Design review of a nanobody against ribosomal protein eL22

The site on large ribosomal subunit protein eL22 from Galendromus occidentalis mixes aromatic and aliphatic side chains with charged groups and exposed loop backbone. A binder has to cover the greasy parts while finding partners for the polar groups it takes away from water.

Target sequence: MAAAKPARKPVKKTKKGVSGTGKKVGGKKGQLKYFVDCAHPVEDGIMKVSEFEAFLNSRIKVNNKTNNLGKDIVVSREKNKILITSNIAFSKRYLKYLTKKYLKKAGVRDWLRVVATTKDAFELVYYKVPNEDEGEEEEGNE

Starting nanobody: QVQLQESGGGLVQAGGSLRLSCAASGNIRRLQFMGWYRQAPGKEREFVAAINWSGSTKYADSVKGRFTISRDNAKNTVYLQMNSLKPEDTAVYYCASDGPKYWGQGTQVTVSS

Folding the sequences together gives this model.
């Protein structure tokens, strides 16, 4: 009996993710959608979703240029969630990178973690406080 | 349950100073940060300042350089030192915590010209 471990393909050329090169997204849907849920920090007033939206509009690179989104990538928001819709290559890893970069710029990087919630979504979550009881962690529910 | 009690509000001349205090009691070990919010008549409540358990602080742009938030962990108390007060700082100031979210009853700050 052979138990084969699935080998992951090497990640080719996407280190920090790549914003598009003008190519249309292949596959079933032809459009990528990613979310960043900012509800908690925005409702608490330590972050402004409008500033994050503006940051993403100015910093996402297309063809190695910022401020070059055109109609290929749309940054929008629904309440306190950021939505990225892309007709060209755009990786979830690149969104995470830009999100962390924004949190540093906004001075809240030591307040917030960027946590994957689904394959298409992140959430901004506070770091755990040091005075918590250590014995009760809810892990492994997936 | 967490209870938050503000104190230190009052009437002050423009250019003056006040120090607000917020004492936390009850089941407080799950609080991730404490902060100050304010609400002027007819306006929405707005963020002023917050401090997390590691001591990092965040301020609204309108108060940066004039207000300083600090805390005393032994007393479970957070302070807001308000300097160079302006009439637009007039509001009810609320202490709040996140997660579960708790609010105090507020303390009035009035800055006269």
């Amino acid at each position: 009996m052979a138990a084969a471990k699935p080998a992951r393909k090497p990640v080719k050329k996407t280190k920090k993710g790549v914003s598009g090169t003008g190519k249309k997204v292949g596959g079933k849907k032809g459009q990528l959608k990613y979310f960043v849920d900012c509800a908690h920090p925005v409702e608490d007033g330590i972050m402004k979703v409008s500033e994050f939206e503006a940051f993403l509009n100015s910093r996402i690179k297309v063809n190695n240029k910022t401020n070059n989104l055109g109609k290929d990538i749309v940054v929008s928001r629904e309440k306190n969630k950021i939505l990225i819709t892309s007709n060209i290559a755009f990786s979830k890893r690149y969104l995470k990178y830009l999100t962390k970069k924004y949190l540093k710029k906004a001075g809240v990087r030591d307040w917030l973690r960027v946590v994957a919630t689904t394959k298409d979504a992140f959430e901004l979550v506070y770091y755990k406080v040091p005075n918590e009881d250590e014995g009760e962690e809810e892990e492994g529910n997936e | 349950q967490v209870q938050l009690q503000e104190s230190g509000g009052g009437l002050v001349q423009a250019g003056g100073s006040l120090r607000l205090s917020c004492a936390a009691s009850g089941n407080i070990r799950r609080l991730q940060f404490m902060g100050w919010y304010r609400q002027a008549p007819g306006k929405e409540r707005e963020f002023v300042a917050a401090i997390n358990w590691s001591g990092s602080t965040k301020y609204a742009d309108s108060v940066k350089g004039r207000f300083t938030i600090s805390r005393d962990n032994a007393k479970n108390t957070v302070y807001l030192q308000m300097n160079s007060l302006k009439p637009e700082d007039t509001a009810v100031y609320y202490c709040a915590s996140d997660g579960p979210k708790y609010w105090g009853q507020g303390t009035q700050v009035t800055v006269s010209s």

All structures and outcomes here are computed, and none has been measured. Residues are numbered sequentially along each chain, without an antibody numbering scheme. Every swap is in the binder and is made on the current lead, initially the starting nanobody.

Step 1. S56W replaces a CDR2 serine that hydrogen-bonds to target Asp110 and rests against target Trp111. Predicted affinity is much lower, and no reliable binding pose emerges. The indole may be too bulky here, and the serine hydroxyl is lost.

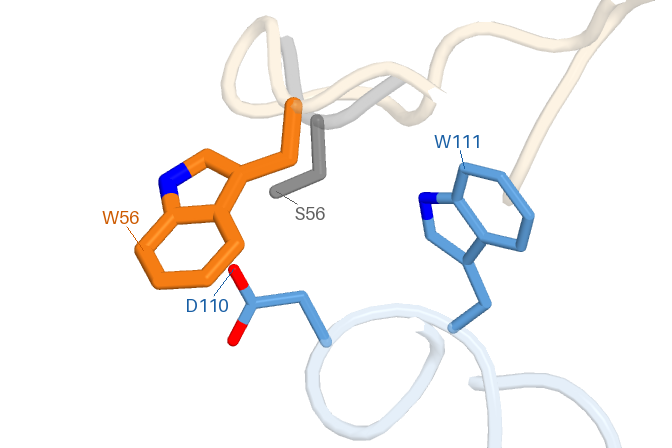
S56W beside target Asp110 and Trp111, with the old side chain gray, the new one orange and target residues blue. These views use one predicted model apiece and draw its polar contacts as dashes; a bond that most other predictions lack is treated as absent in the text.

Step 2. A50S+S56A changes two CDR2 residues that lie against target Trp111, with Ser56 also bonding to target Asp110. The pair comes out far behind in the prediction, with no dependable pose. Either burying a new hydroxyl or removing a bonded one could be responsible.

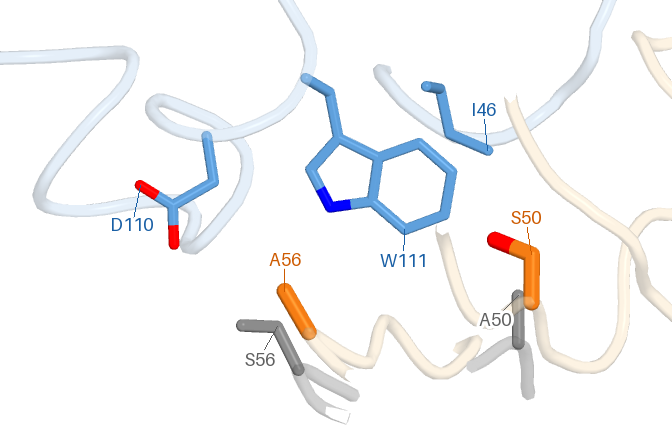
A50S+S56A with target Ile46, Asp110 and Trp111.

Step 3. K58Q alters a CDR2 lysine that lies along target Ile46, Val108 and Trp111 and hydrogen-bonds to the backbone of target Ala106. The swap is predicted to be beneficial and joins the current lead. Glutamine keeps the packing but bonds to the backbone of target Gly107, while binder Ser56 gains a hydrogen bond to target Trp111. A neutral amide probably suits this nonpolar patch better than a charge.

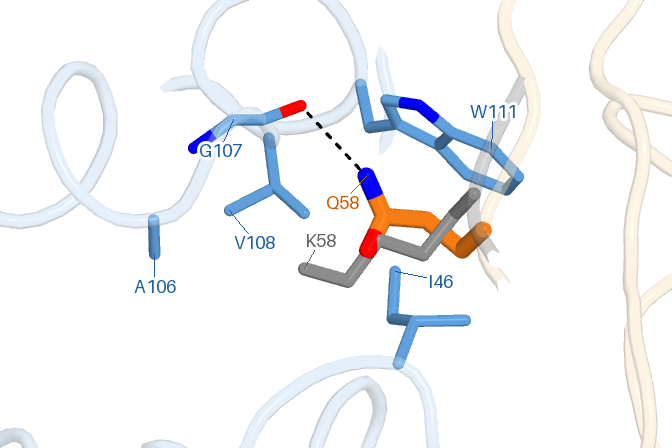
K58Q among target Ile46, Ala106, Gly107, Val108 and Trp111.

Step 4. A50K+T57I replaces the alanine against target Trp111 and a CDR2 threonine that only grazes that residue. Predicted affinity is far lower, and the binder cannot be placed with confidence. A long, charged lysine may not fit beside the ring, though its effect is not isolated.

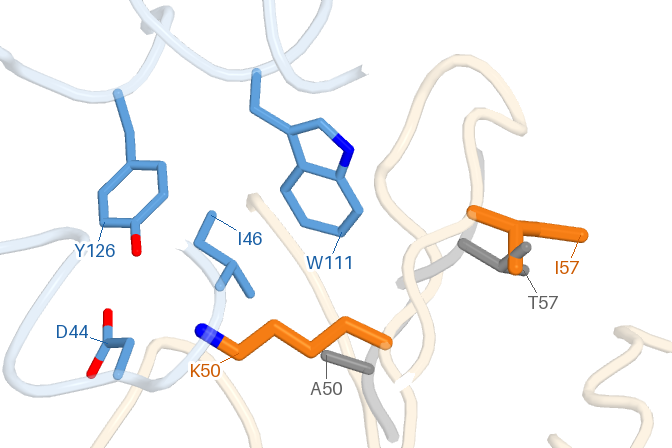
A50K+T57I with target Asp44, Ile46, Trp111 and Tyr126.

Step 5. R30V removes a CDR1 arginine that sits near the like charge of target Lys128. It is predicted to be neutral and is not kept. Valine makes no lasting target contact, and any repulsion relieved seems to matter little.

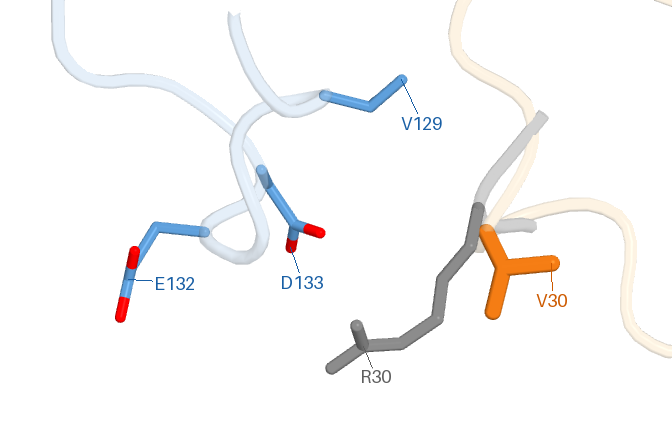
R30V with target Val129, Glu132 and Asp133.

Step 6. A50P puts proline in place of the alanine touching target Trp111. This is predicted to be strongly deleterious, leaving no trustworthy pose. Proline lacks a backbone NH and may distort the strand at the start of CDR2.

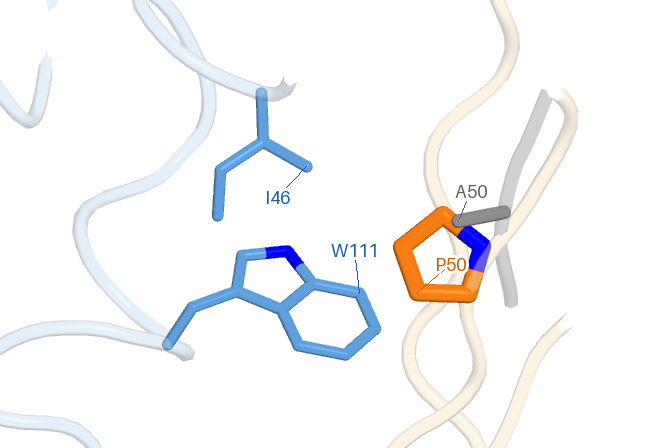
A50P near target Ile46 and Trp111.

Step 7. G99Y adds a ring at a CDR3 glycine in marginal contact with target Asp44. Predicted affinity is about unchanged, so the current lead stands. The tyrosine finds no steady partner. Binder Lys101 gains a salt bridge to target Asp44, but binder Asp98 also comes near that acid, and the effects may cancel.

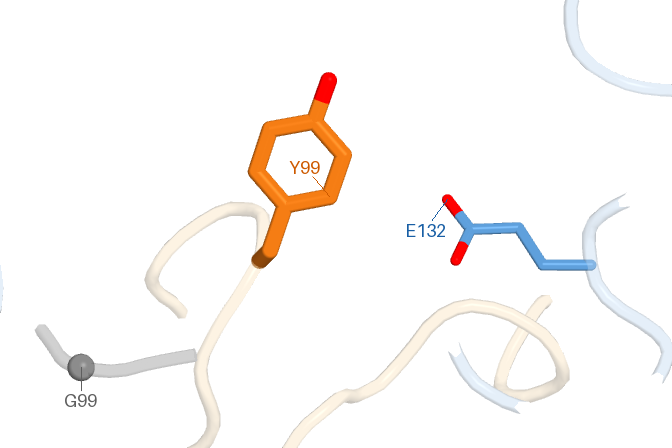
G99Y with target Glu132, the old binder laid onto the new pose.

Step 8. S56Y+Q58V replaces the serine bonded to target Asp110 and Trp111 and the glutamine bonded to the backbone of target Gly107. The variant comes out behind in the prediction. Both new residues still touch target Trp111, but those hydrogen bonds vanish, as does contact with target Val108. Packing alone apparently fails to compensate, though neither swap can be singled out.

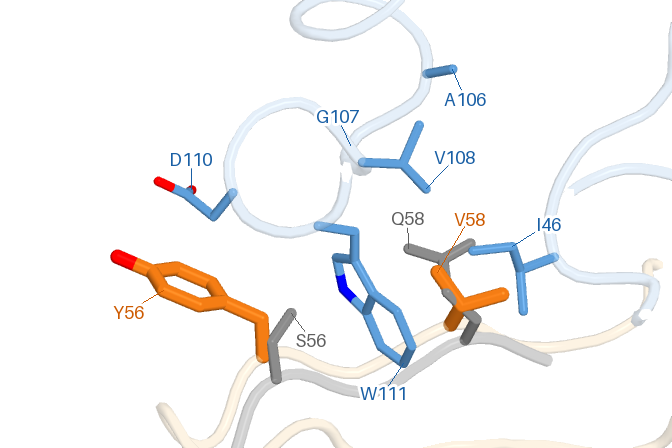
S56Y+Q58V with target Ile46, Gly107, Val108, Asp110 and Trp111.

Step 9. F33V shrinks a CDR1 phenylalanine that contacts target Asp44, Trp111 and Tyr126. Predicted affinity is much lower, with no convincing pose. In this particular background, the ring may supply packing that the binder cannot spare.

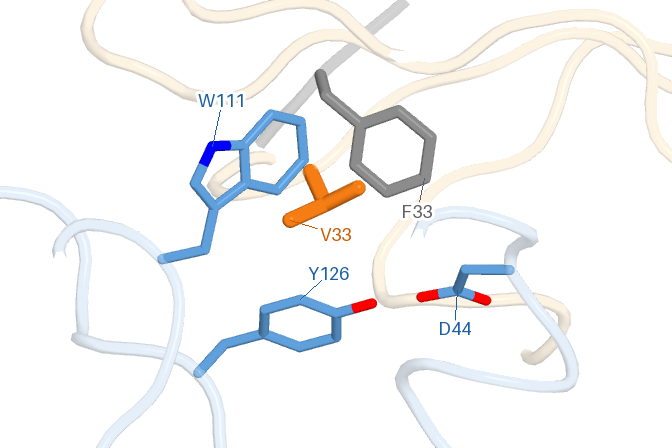
F33V with target Asp44, Trp111 and Tyr126.

Step 10. R29Y+W53L changes a CDR1 arginine that brushes target Val129 and a CDR2 tryptophan that covers target Val129 and Pro130. Together they are predicted to be deleterious. Tyr29 only skims target Glu132, and Leu53 hardly reaches target Val129. Binder Asn52 and Ser54 gain hydrogen bonds to target Asp110, while binder Ser56 loses its bond to target Trp111. Lost tryptophan packing is a plausible cause, but is not tested alone.

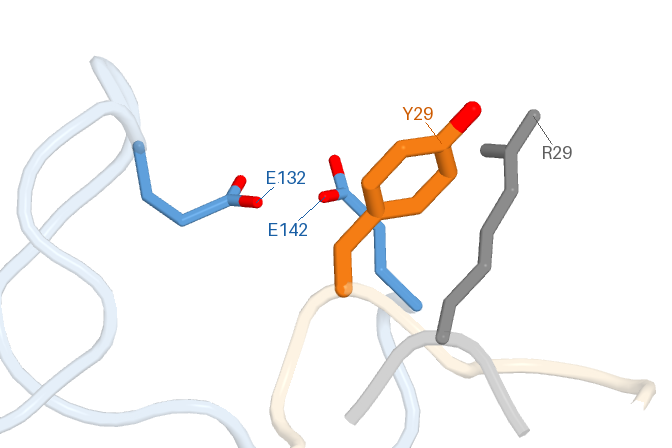
R29Y with target Glu132 and Glu142.

Step 11. F33Y+N52R alters the phenylalanine against target Asp44, Trp111 and Tyr126, and a CDR2 asparagine also against Trp111. The pair falls far behind in the prediction and yields no reliable pose. Arginine is the more drastic change and may crowd the tryptophan, but this step cannot separate the two.

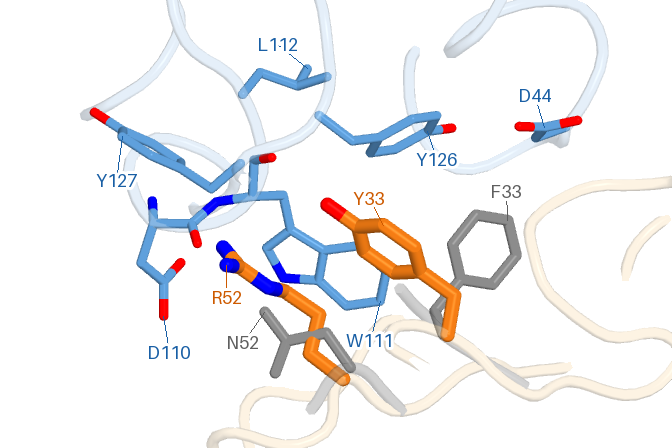
F33Y+N52R laid onto the earlier design's pose, with target Asp44, Asp110, Trp111 and Tyr126.

Step 12. N52Y changes only the asparagine beside target Trp111. Predicted affinity is far lower, and the binder's placement is uncertain. The position probably has too little room for a ring.

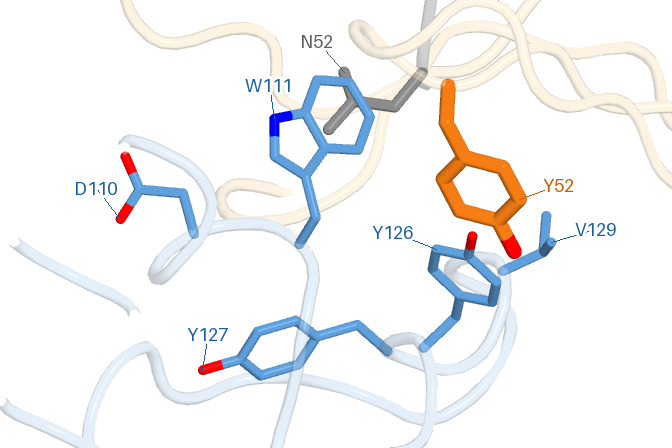
N52Y with target Asp110, Trp111, Tyr126, Tyr127 and Val129.

Step 13. D98T replaces a CDR3 aspartate that has no persistent target contact. Predicted affinity is higher, and the swap is carried forward with K58Q. Threonine lightly touches target Asp44 and Tyr126, and binder Lys101 gains a salt bridge to that aspartate. Removing a negative charge near a target acid is the likely benefit, even though binder Gln58 leaves target Ile46 and binder Asp61 approaches target Glu51.

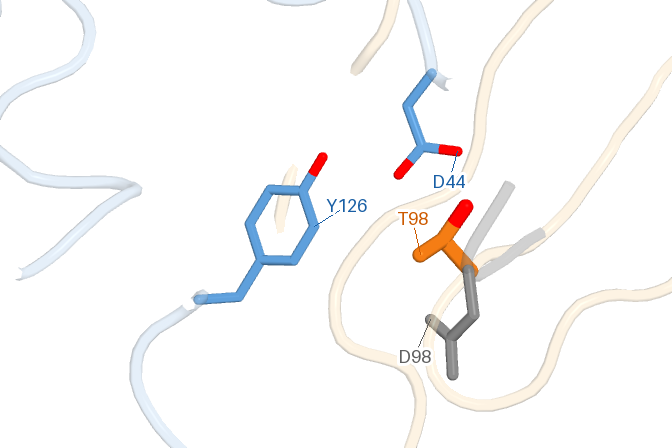
D98T beside target Asp44 and Tyr126.

Step 14. F33V again removes the ring contacting target Asp44, Trp111 and Tyr126, now with binder Thr98 present. This time it comes out about level in the prediction and is not adopted. Valine still reaches both target aromatics but not Asp44. Among other shifts, binder Asn52 gains a hydrogen bond to target Asp110 and binder Trp53 loses target Pro130. The contrast with step 9 suggests that Thr98 helps the interface tolerate a smaller residue.

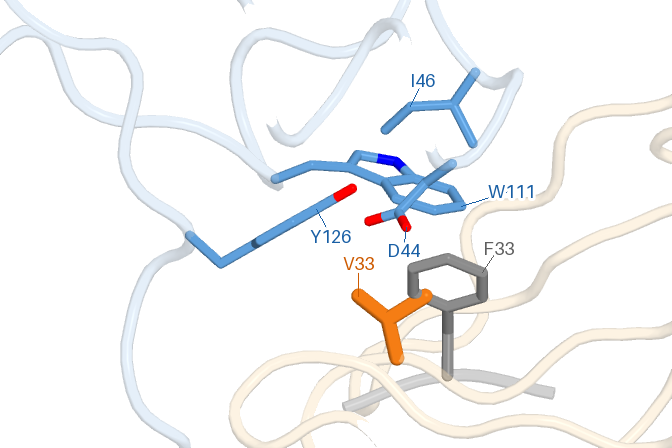
F33V with target Asp44, Ile46, Trp111 and Tyr126.

Step 15. Q32F+F33Y changes the same phenylalanine and its CDR1 neighbor, a glutamine that touches target Tyr126 and bonds to the backbone of target Tyr127. The pair comes out ahead in the prediction, and both swaps enter the current lead. Phe32 spreads over target Trp111, Tyr126, Tyr127 and Lys128. Tyr33 keeps the old ring's contacts, adds target Ile46 and hydrogen-bonds to the backbone of target Asp44. Binder Asn52 gains a bond to the backbone of target Asp110, and binder Thr98 one to target Asp44. Wider aromatic coverage and new polar anchors probably both help, but the credit belongs to the pair.

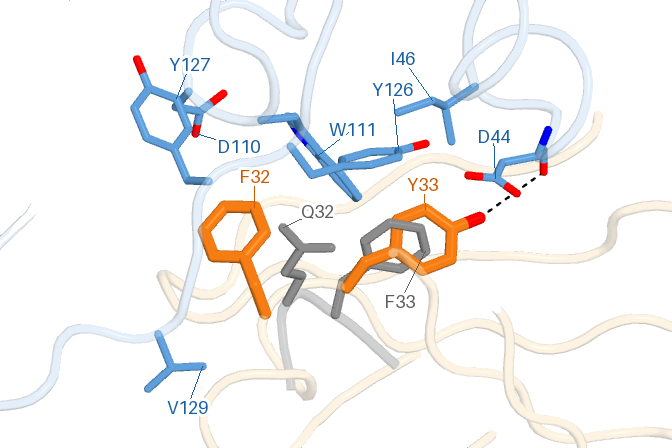
Q32F+F33Y with target Asp44, Ile46, Asp110, Trp111, Tyr126 and Tyr127.

Step 16. A50L enlarges the alanine against target Trp111. Predicted affinity is lower. Leucine keeps that contact, but binder Phe32 loses target Trp111 and Tyr127, and the backbone bond made by binder Tyr33 moves from target Asp44 to Tyr127. The extra bulk seems to displace CDR1, outweighing gains such as a salt bridge from binder Asp61 to target Lys48.

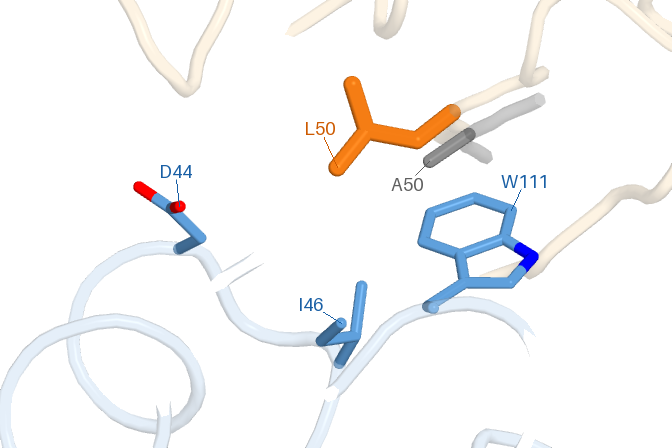
A50L near target Asp44, Ile46 and Trp111.

Step 17. N52M replaces the asparagine that touches target Trp111 and now bonds to the backbone of target Asp110. The swap is predicted to be strongly deleterious. Methionine retains the packing without the bond. Binder Phe32 loses target Trp111, while binder Tyr33 loses target Ile46 and bonds to the side chain of target Asp44 instead of its backbone. A compact polar residue here probably helps seat both loops.

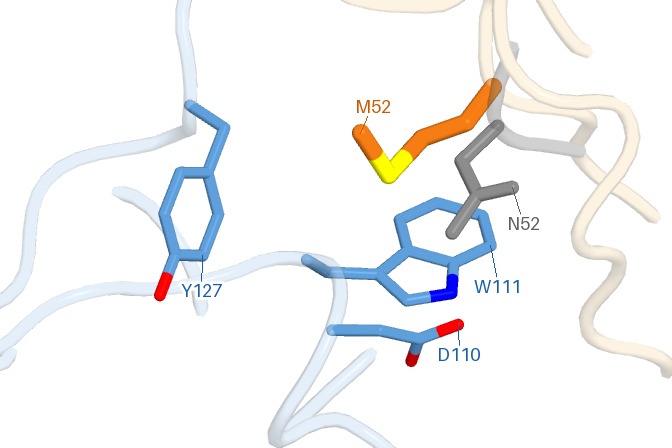
N52M with target Asp110, Trp111 and Tyr127.

The best design overall carries Q32F+F33Y+K58Q+D98T. Its predicted affinity is far higher than that of the starting nanobody, and its interface is modelled with confidence.

Final sequence: QVQLQESGGGLVQAGGSLRLSCAASGNIRRLFYMGWYRQAPGKEREFVAAINWSGSTQYADSVKGRFTISRDNAKNTVYLQMNSLKPEDTAVYYCASTGPKYWGQGTQVTVSS

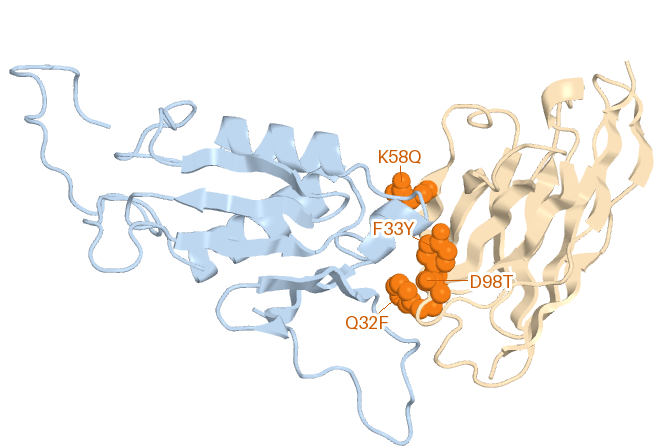
The final complex, with the target pale blue, the binder pale orange and side chains that differ from the start as orange spheres.

The predictions favor a binder that surrounds target Trp111 with aromatics from CDR1 and compact residues from CDR2. Binder Phe32 and Tyr33, favored as a pair, also cover target Tyr126. In CDR2 the preference is for a small Ala50, short hydrogen-bonding Asn52 and Ser56 facing target Asp110, and a neutral Gln58 reaching the target backbone. Binder Trp53 covers target Val129 and Pro130 and appears worth keeping.

Around target Asp44, the predictions favor hydrogen-bond donors and positive charge, supplied by binder Tyr33, Thr98 and Lys101. Framework Tyr37 and Phe47 of the binder also contact target residues 44 to 46, though neither is varied. The changes to avoid, as modelled, are an acid at binder position 98, bulk or proline at 50, and larger side chains at 52 or 56.